# Editing an antibody Fv against an AsnC/Lrp protein

The target is the transcription regulator AsnC/Lrp ligand binding domain-containing protein from Thermococci.

Target sequence: MPLGIYILKTVPGKEKEVQKKLLEEFEFDEAYVVTGQFDIIAKIFVPLTRRGFEELKERIAELEGVKEVKYLEAIV

Starting Fv, numbered sequentially along each chain: VH: QVQLVQSGAEVKKPGASVKVSCKASGYISTNYRMHWVRQAPGQGLEWMGETHQGIDSTTYNEKFKGKATMTRDTSTSTAYMELSSLRSEDTAVYYCTIQELGPEDKYYWGQGTLVTVSS VL: DIVMTQTPLSLSVTPGQPASISCRSSQSLLFFFAFFYAEWYLQKPGQSPKLLIYKLINRYSGVPDRFSGSGSGTGFTLKISRVEAEDVGVYYCFQKFNGKGTFGGGTKLEIK

Backbone model:
Amino acid sequence: MPLGIYILKTVPGKEKEVQKKLLEEFEFDEAYVVTGQFDIIAKIFVPLTRRGFEELKERIAELEGVKEVKYLEAIV
Amino acid sequence: QVQLVQSGAEVKKPGASVKVSCKASGYISTNYRMHWVRQAPGQGLEWMGETHQGIDSTTYNEKFKGKATMTRDTSTSTAYMELSSLRSEDTAVYYCTIQELGPEDKYYWGQGTLVTVSS
Amino acid sequence: DIVMTQTPLSLSVTPGQPASISCRSSQSLLFFFAFFYAEWYLQKPGQSPKLLIYKLINRYSGVPDRFSGSGSGTGFTLKISRVEAEDVGVYYCFQKFNGKGTFGGGTKLEIK
């Protein structure tokens, strides 16, 4: 199953709300609020192409409380 | 290996409430979603709601908001679905199911619990 | 808000012949993630539903390879390449949209 990895920056104080939407509305397998350069790291296993994962990134970027999202392609 | 065991059949009068239990035997990871599904006699499957283990959150089908309450007792690994203000149309088999998430999802279904609502 | 239309309502098939069952969602504009959460179930008389296909195309463990799932646009389809007697029962599609699930109305499969 193809794996998508996403890292997000959120509006301060919106981390848990965004985490909840990723897990519940987007059906992410894992989503963690983290410290450091970004606020959330999340993983999803779905049968998408690379283009599909880019489209998913754009949909995540539209969530209220999301300032930035990056898609990291899993090589293995 | 993992089995979902539900409580036994119940007969209730209109206006009463019922609480169906669902207990997992064996190991399930912490990364899962539980669903409740009902099926009236001779009818199709109807999704009632979902609880997410990791964030302690519940999403209800709008039809069941205010009528169904889904809870969990983590000390006994038992989930509950309670229906209030029962009516005859609530007569159904109620199923619990678990979707264990990962690279390959694993699905488990309970045996179902018949709830009969009659005067 | 989501309506799932499942067709046909019933299907009578000669053993060894193919069968096809379809579901269509009323919410086509936002359906992208719904297709990747699409599932197919078979319920035999007196039994709990059993998963056949999850995440649109993936056969569940122990499901014969004569079952396949696909989707495009607003709909998704279950195909059985050669129907066998053990395939009798009621088939249901299921999808999620914005975290809320919906089952199709079911398709009864019978043997001629």
């Amino acid at each position: 199953m193809p794996l998508g990895i996403y890292i997000l920056k959120t509006v301060p104080g919106k981390e848990k709300e965004v985490q909840k939407k990723l897990l519940e509305e987007f059906e992410f397998d894992e989503a963690y609020v983290v410290t450091g350069q970004f606020d959330i790291i999340a993983k999803i296993f779905v049968p998408l192409t690379r283009r599909g994962f880019e489209e998913l990134k754009e949909r995540i970027a539209e969530l209220e409380g999301v300032k930035e999202v990056k898609y990291l392609e899993a090589i293995v | 290996q993992v089995q979902l065991v539900q409580s036994g059949a119940e007969v209730k009068k209109p206006g009463a409430s019922v609480k169906v239990s669902c207990k997992a035997s064996g190991y399930i990871s912490t990364n899962y979603r539980m669903h409740w599904v009902r099926q009236a006699p001779g009818q199709g499957l109807e999704w009632m709601g979902e609880t997410h283990q990791g964030i302690d959150s519940t999403t209800y089908n709008e039809k069941f908001k205010g009528k169904a309450t889904m809870t969990r007792d983590t000390s006994t690994s038992t989930a509950y679905m309670e229906l209030s203000s029962l009516r005859s149309e609530d007569t159904a088999v109620y199923y619990c199911t678990i979707q264990e998430l990962g690279p390959e999802d694993k699905y488990y279904w309970g045996q179902g619990t018949l709830v009969t609502v009659s005067s | 808000d989501i309506v799932m239309t499942q067709t046909p309502l019933s299907l009578s098939v000669t053993p060894g012949q193919p069968a096809s069952i379809s579901c269509r969602s009323s919410q086509s504009l936002l359906f992208f993630f719904a297709f990747f959460y699409a599932e197919w179930y078979l319920q035999k008389p007196g039994q709990s539903p059993k998963l056949l296909i999850y995440k649109l195309i993936n056969r569940y463990s122990g499901v014969p390879d004569r079952f396949s799932g696909s989707g495009s646009g607003t709909g998704f389809t279950l195909k059985i390449s050669r129907v066998e007697a053990e395939d009798v029962g009621v088939y249901y599609c299921f999808q999620k949209f914005n975290g809320k699930g919906t089952f199709g109305g079911g398709t009864k499969l019978e043997i001629k």

Every structure and binding verdict here comes from computation rather than experiment.

## Design 1

Heavy-chain N31Y with light-chain G99L is evaluated for binding, and the computed call is unfavorable. In CDR-H1, Y31 lies against target E30 and Y32 but gives up the asparagine's hydrogen bond to the target D29 backbone. In CDR-L3, L99 adds packing against target E24 and E25. The added bulk may not repay the lost bond, and both edits are dropped.

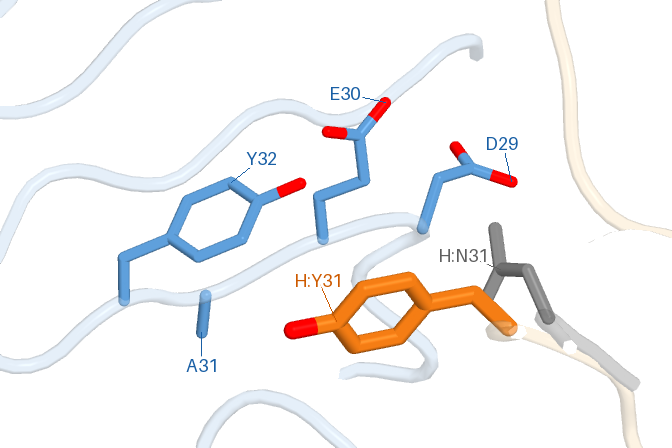
Heavy-chain N31Y near target D29, E30, A31 and Y32, with the old side chain gray, the new one orange and target residues blue. Throughout, dashed lines are the polar contacts of just the one model drawn; the text counts only contacts that most of the models share.

## Design 2

The binder bearing heavy-chain I55L/G102Y and light-chain Y37V is predicted to stick about as well as the starting design. L55 keeps the contacts with target K20, L23 and E24, while Y102 reaches target E30 and F45. V37 loses the tyrosine's packing and backbone hydrogen bond at target F26. Gains and losses may cancel, and nothing is kept.

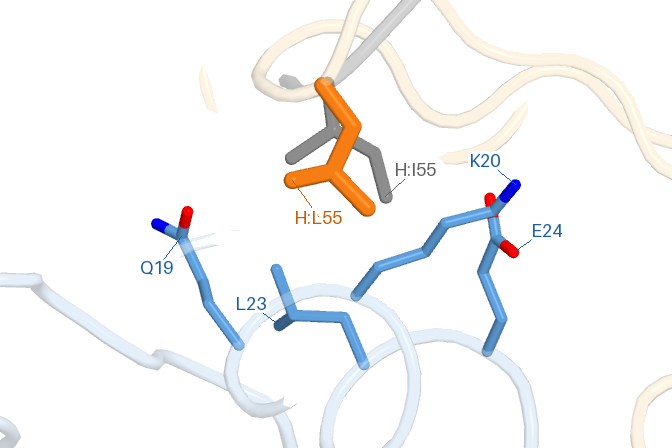
Heavy-chain I55L beside target K20, L23 and E24.

## Design 3

With heavy-chain T59H/L101N, predicted affinity stays about where it was. H59 hydrogen-bonds to target E24, which threonine only grazes, and N101 rests against target D29 as leucine does. The extra bond brings no evident net benefit, so the starting design stands.

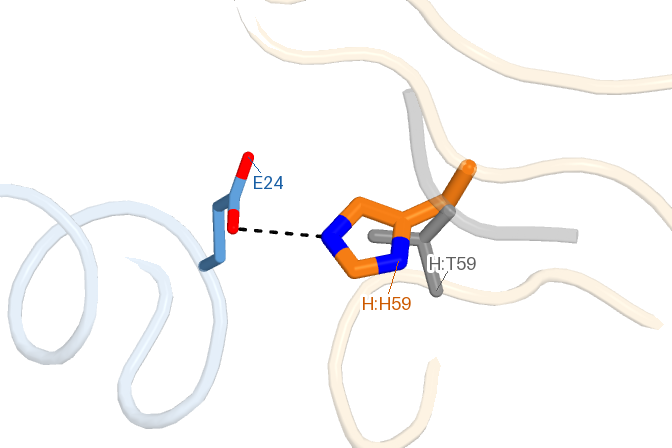
Heavy-chain T59H beside target E24.

## Design 4

The heavy-chain R33V/I55R/G102R edits severely compromise predicted affinity and are discarded. No reliable pose emerges, so only the old contacts offer clues. R33 forms a salt bridge with target E27 and hydrogen-bonds to the backbone of target L23 and F28. A valine side chain can do neither, though the two new arginines may also contribute.

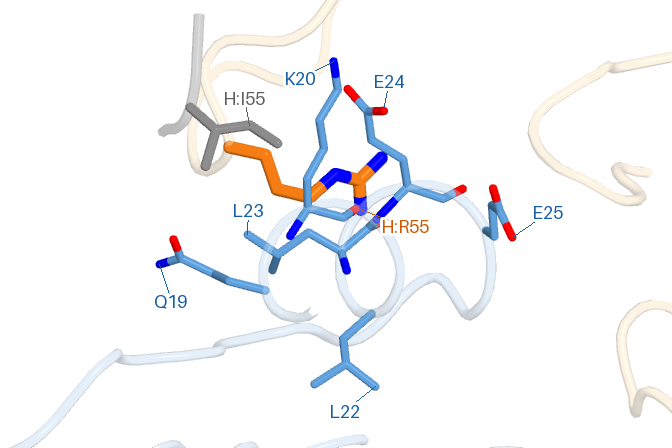
Heavy-chain I55R, laid onto the earlier design's pose, near target K20, L23 and E24.

## Design 5

Bearing heavy-chain G54Q and light-chain N98W, the binder is predicted to bind more strongly. In CDR-H2, where glycine has no lasting contact, Q54 meets target L23 and Y32 and hydrogen-bonds to the target A31 backbone. In CDR-L3, the broad W98 ring covers target E25 and F26, whereas asparagine only brushes E25. Both plausibly fill unused space, and both carry forward.

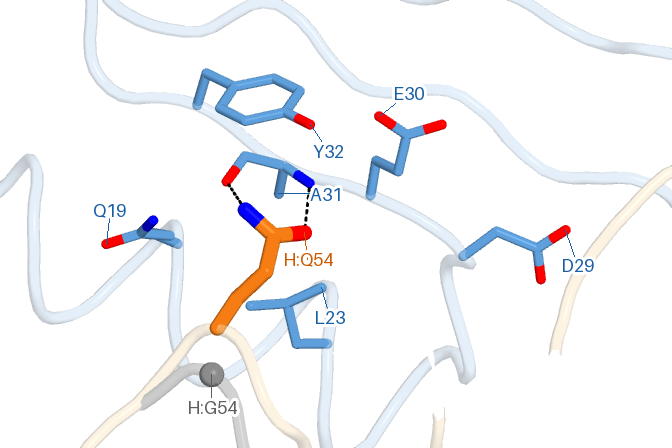
Heavy-chain G54Q near target L23, A31 and Y32.

## Design 6

If heavy-chain Q54R/G102W/P103W is introduced, the predicted verdict is severe impairment, and the edits are dropped. The binder cannot be placed with confidence. Replacing Q54 may break its bond to target A31, and adjacent tryptophans in CDR-H3 may crowd target F45, where P103 rests.

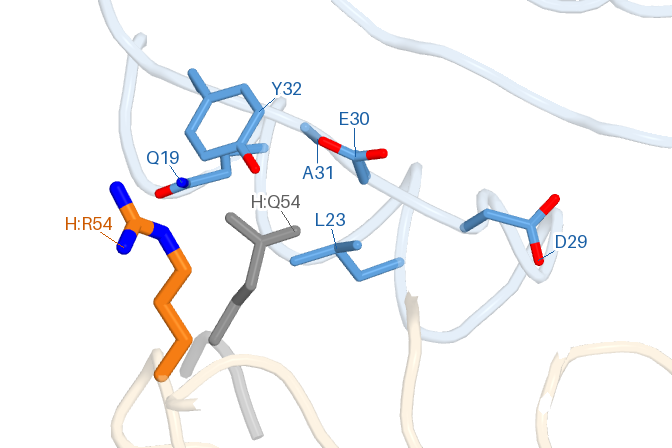
Heavy-chain Q54R near target L23, A31 and Y32.

## Design 7

Heavy-chain N31D with light-chain L30A is assessed, and the predicted effect on binding is unfavorable. In the best design so far, N31 hydrogen-bonds to target E30; D31 instead puts a negative charge beside it, which probably repels. A30 loses only a glancing contact with target R59. Neither edit stays.

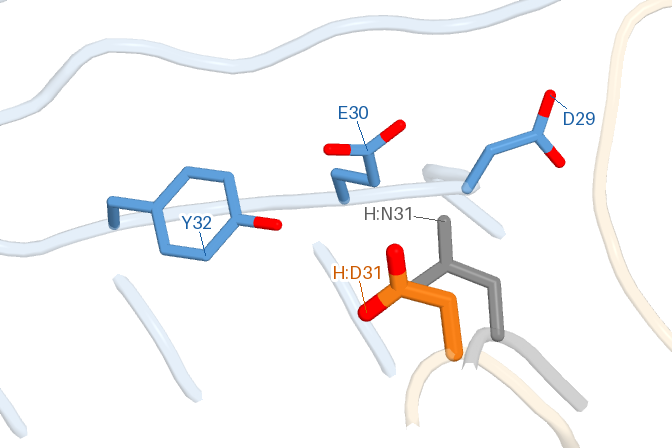
Heavy-chain N31D near target D29, E30 and Y32.

## Design 8

The binder bearing heavy-chain Q54E/P103Y is predicted to stick worse than the best design so far, and is set aside. Y103 keeps the contact with target F45, but E54 loses the packing against target L23 and the bond to target A31. A likely reason is that glutamate lacks glutamine's hydrogen-bond donor and brings negative charge near target D29 and E30.

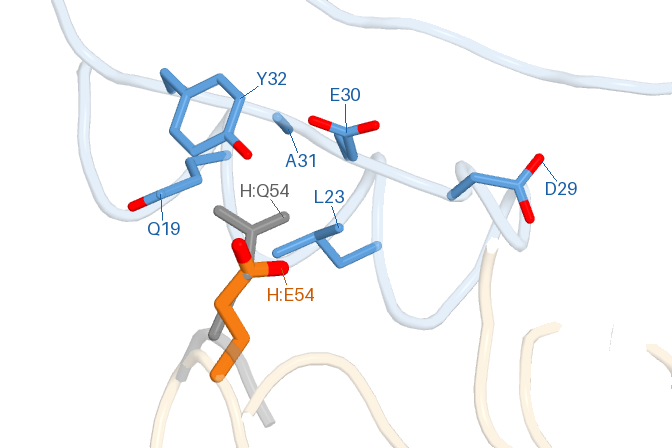
Heavy-chain Q54E near target D29, E30, A31 and Y32.

## Design 9

With heavy-chain R33I/S57I, modelled affinity falls sharply. I33 makes no stable contact, forfeiting the salt bridge to target E27 and the backbone bonds around it. I57 trades a hydrogen bond to target E24 for packing against target K20. Nonpolar side chains seem poor substitutes for these polar links, and neither is kept.

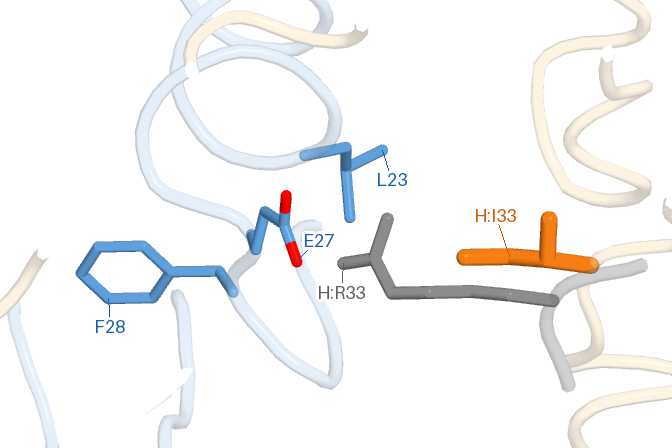
Heavy-chain R33I near target L23, E27 and F28.

## Design 10

Heavy-chain G102I and light-chain K96N greatly compromise predicted affinity and are discarded. I102 finds no stable partner. N96 still reaches target E27, but with a neutral hydrogen bond in place of lysine's salt bridge. This suggests that E27 favors a positive partner, although the two edits are not tested separately.

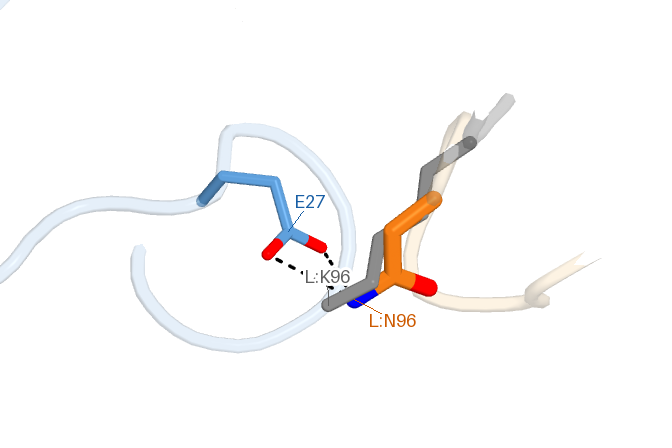
Light-chain K96N beside target E27.

## Design 11

Bearing heavy-chain S57N/G102R and light-chain W98Y, the binder is expected to bind less strongly. N57 preserves the hydrogen bond to target E24, and R102 settles against no target residue. The smaller Y98 ring keeps target E25 but loses F26, which may account for the decline. None carries forward.

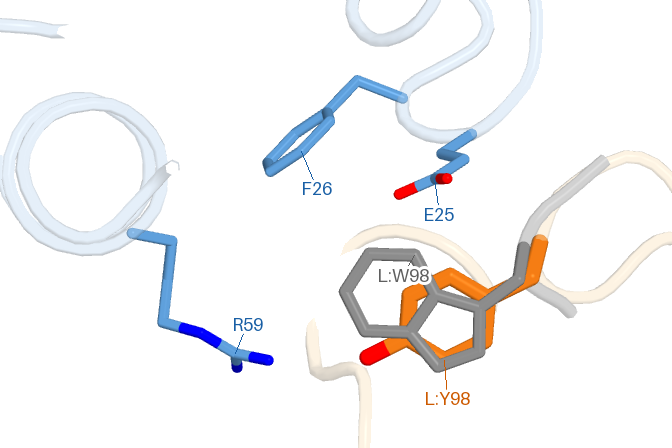
Light-chain W98Y near target E25, F26 and R59.

## Design 12

If heavy-chain R33N/P103T is introduced, the computed verdict is impairment, so the pair is dropped. N33 is polar but apparently too short to reproduce arginine's bonds to target L23, E27 and F28, and it carries no charge. T103 only skims target F45, against which proline packs.

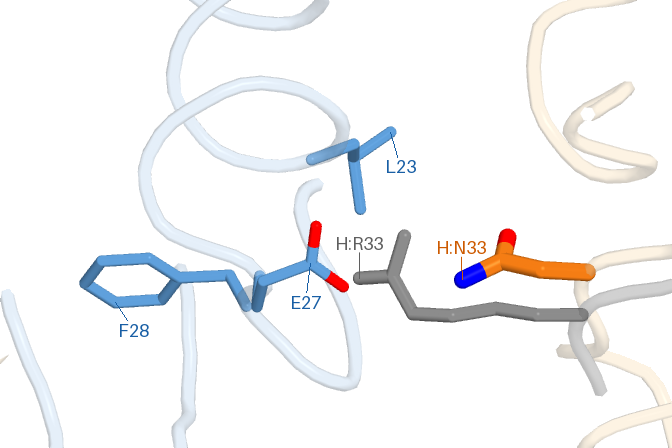
Heavy-chain R33N near target L23, E27 and F28.

## Design 13

Heavy-chain S57N with light-chain F36L is evaluated for binding, and the computed call is neutral. N57 again holds the bond to target E24. L36 loses the phenylalanine's packing against target V46, P47 and L48, and the contacts do not explain why this costs so little. The best design so far is unchanged.

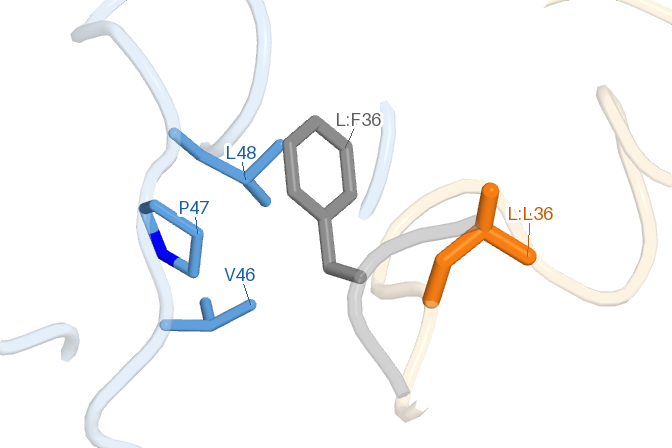
Light-chain F36L near target V46, P47 and L48.

## Design 14

The binder bearing heavy-chain R33D and light-chain G99H is predicted to stick far worse than the best design so far. It has no dependable pose. D33 would put a like charge opposite target E27, and H99 may disturb the glycine's backbone hydrogen bond with target E24. Both are discarded.

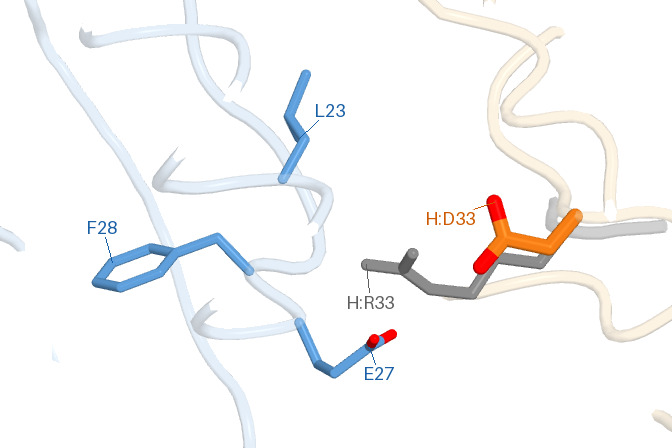
Heavy-chain R33D near target L23, E27 and F28.

## Design 15

With heavy-chain R33L and light-chain L30K, predicted affinity falls, and neither edit stays. K30 only grazes target R59, as leucine does. L33 loses all of arginine's contacts with target L23, E27 and F28, making it the likelier cause.

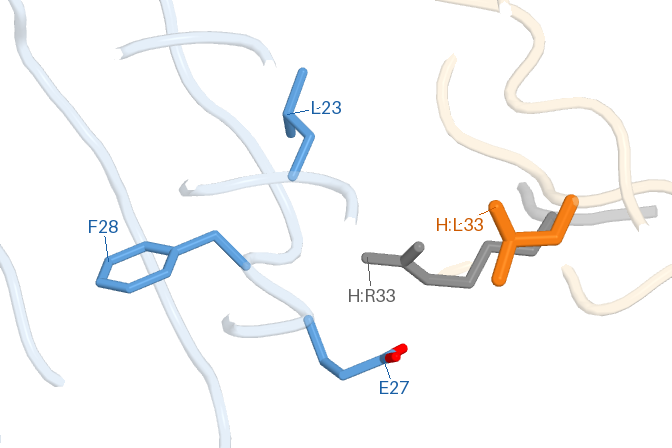
Heavy-chain R33L near target L23, E27 and F28.

## Design 16

Heavy-chain S57I/T58I and light-chain F32Y compromise modelled affinity and are dropped. I57 lies along target K20, L23 and E24 but cannot make serine's hydrogen bond to E24. I58 and Y32 lose only faint contacts, with target E24 and E55 respectively, so the missing bond is a plausible cause.

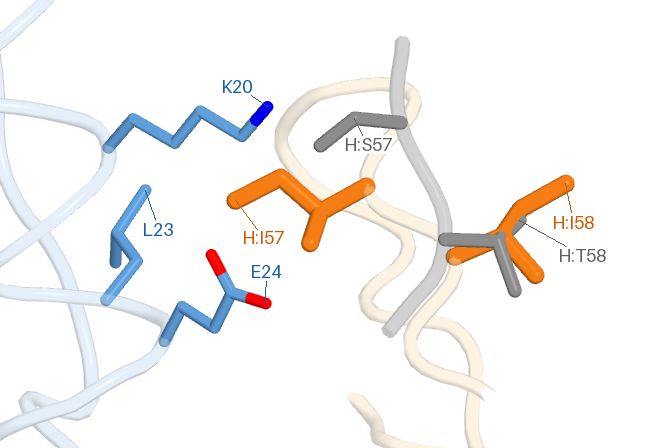
Heavy-chain S57I/T58I beside target K20, L23 and E24.

## Design 17

Bearing heavy-chain P103E and light-chain F31H, the binder is predicted to bind more strongly, and both edits carry forward. E103 keeps the contact with target F45 and extends to target M1, while H31 gives up a marginal contact with target R59. Elsewhere, heavy-chain S57 gains a hydrogen bond to target K20, and light-chain Y54 leaves target M1. Glutamate's longer reach may help, but neither edit can be credited alone.

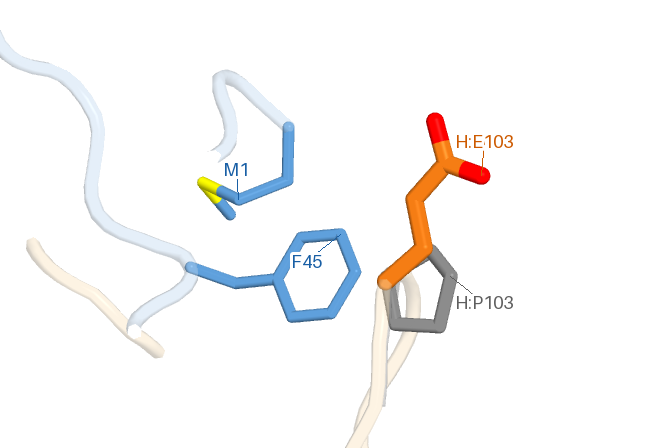
Heavy-chain P103E beside target M1 and F45.

## Design 18

If light-chain L30D/A34S/F36Y is introduced, the predicted verdict is improvement, and all three CDR-L1 edits are kept. D30 forms a salt bridge with target R59, where leucine has no lasting contact. S34, like alanine, does not engage the target, and Y36 retains target P47 and L48 but not V46. Heavy-chain S57 loses its bond to target K20. The new charge pair is a plausible source of the gain, though it is not tested alone.

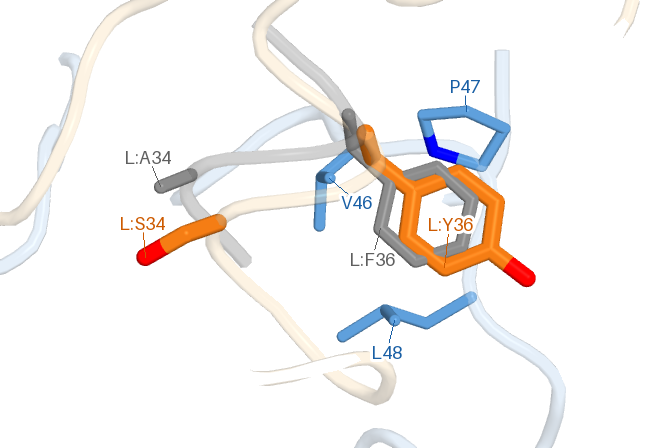
Light-chain A34S/F36Y near target V46, P47 and L48.

## The best design

Design 18 is the best overall, with predicted binding far better than at the start. It carries heavy-chain G54Q/P103E and light-chain L30D/F31H/A34S/F36Y/N98W.

Final sequence: VH: QVQLVQSGAEVKKPGASVKVSCKASGYISTNYRMHWVRQAPGQGLEWMGETHQQIDSTTYNEKFKGKATMTRDTSTSTAYMELSSLRSEDTAVYYCTIQELGEEDKYYWGQGTLVTVSS VL: DIVMTQTPLSLSVTPGQPASISCRSSQSLDHFFSFYYAEWYLQKPGQSPKLLIYKLINRYSGVPDRFSGSGSGTGFTLKISRVEAEDVGVYYCFQKFWGKGTFGGGTKLEIK

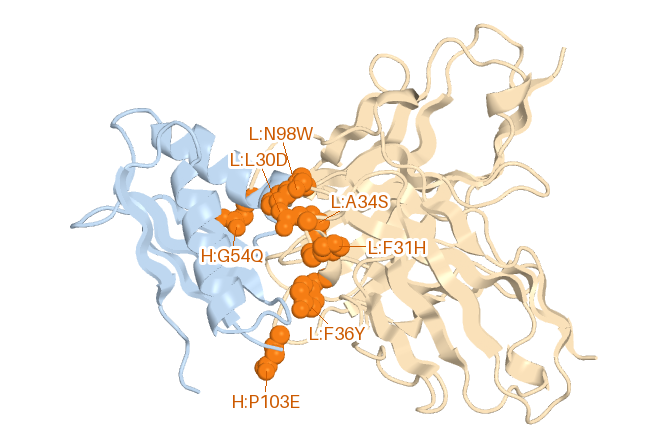
The final complex, with the target pale blue, the binder pale orange and side chains that differ from the start as orange spheres.

## What this target wants

The predictions favor long, positive side chains around target E27: heavy-chain R33, which also bonds to the target backbone, and light-chain K96. Every design replacing either fares worse, though each carries other edits too. They also favor neutral hydrogen-bond donors in CDR-H2, with heavy-chain Q54 facing the target A31 backbone and serine or perhaps asparagine at heavy-chain 57 facing target E24.

Around these polar links, the favored design sets the aromatic rings of light-chain F33 and W98 against target F26, and nonpolar heavy-chain I55 against target L23. Acidic residues fit in particular places, with light-chain D30 opposite target R59 and heavy-chain E103 against target M1 and F45.

The predictions argue against acids at heavy-chain 31, 33 and 54, near target E27, D29 and E30, and against isoleucine at heavy-chain 57. Enlarging heavy-chain G102 never accompanies a gain, and added packing appears most useful where it leaves the key polar bonds intact.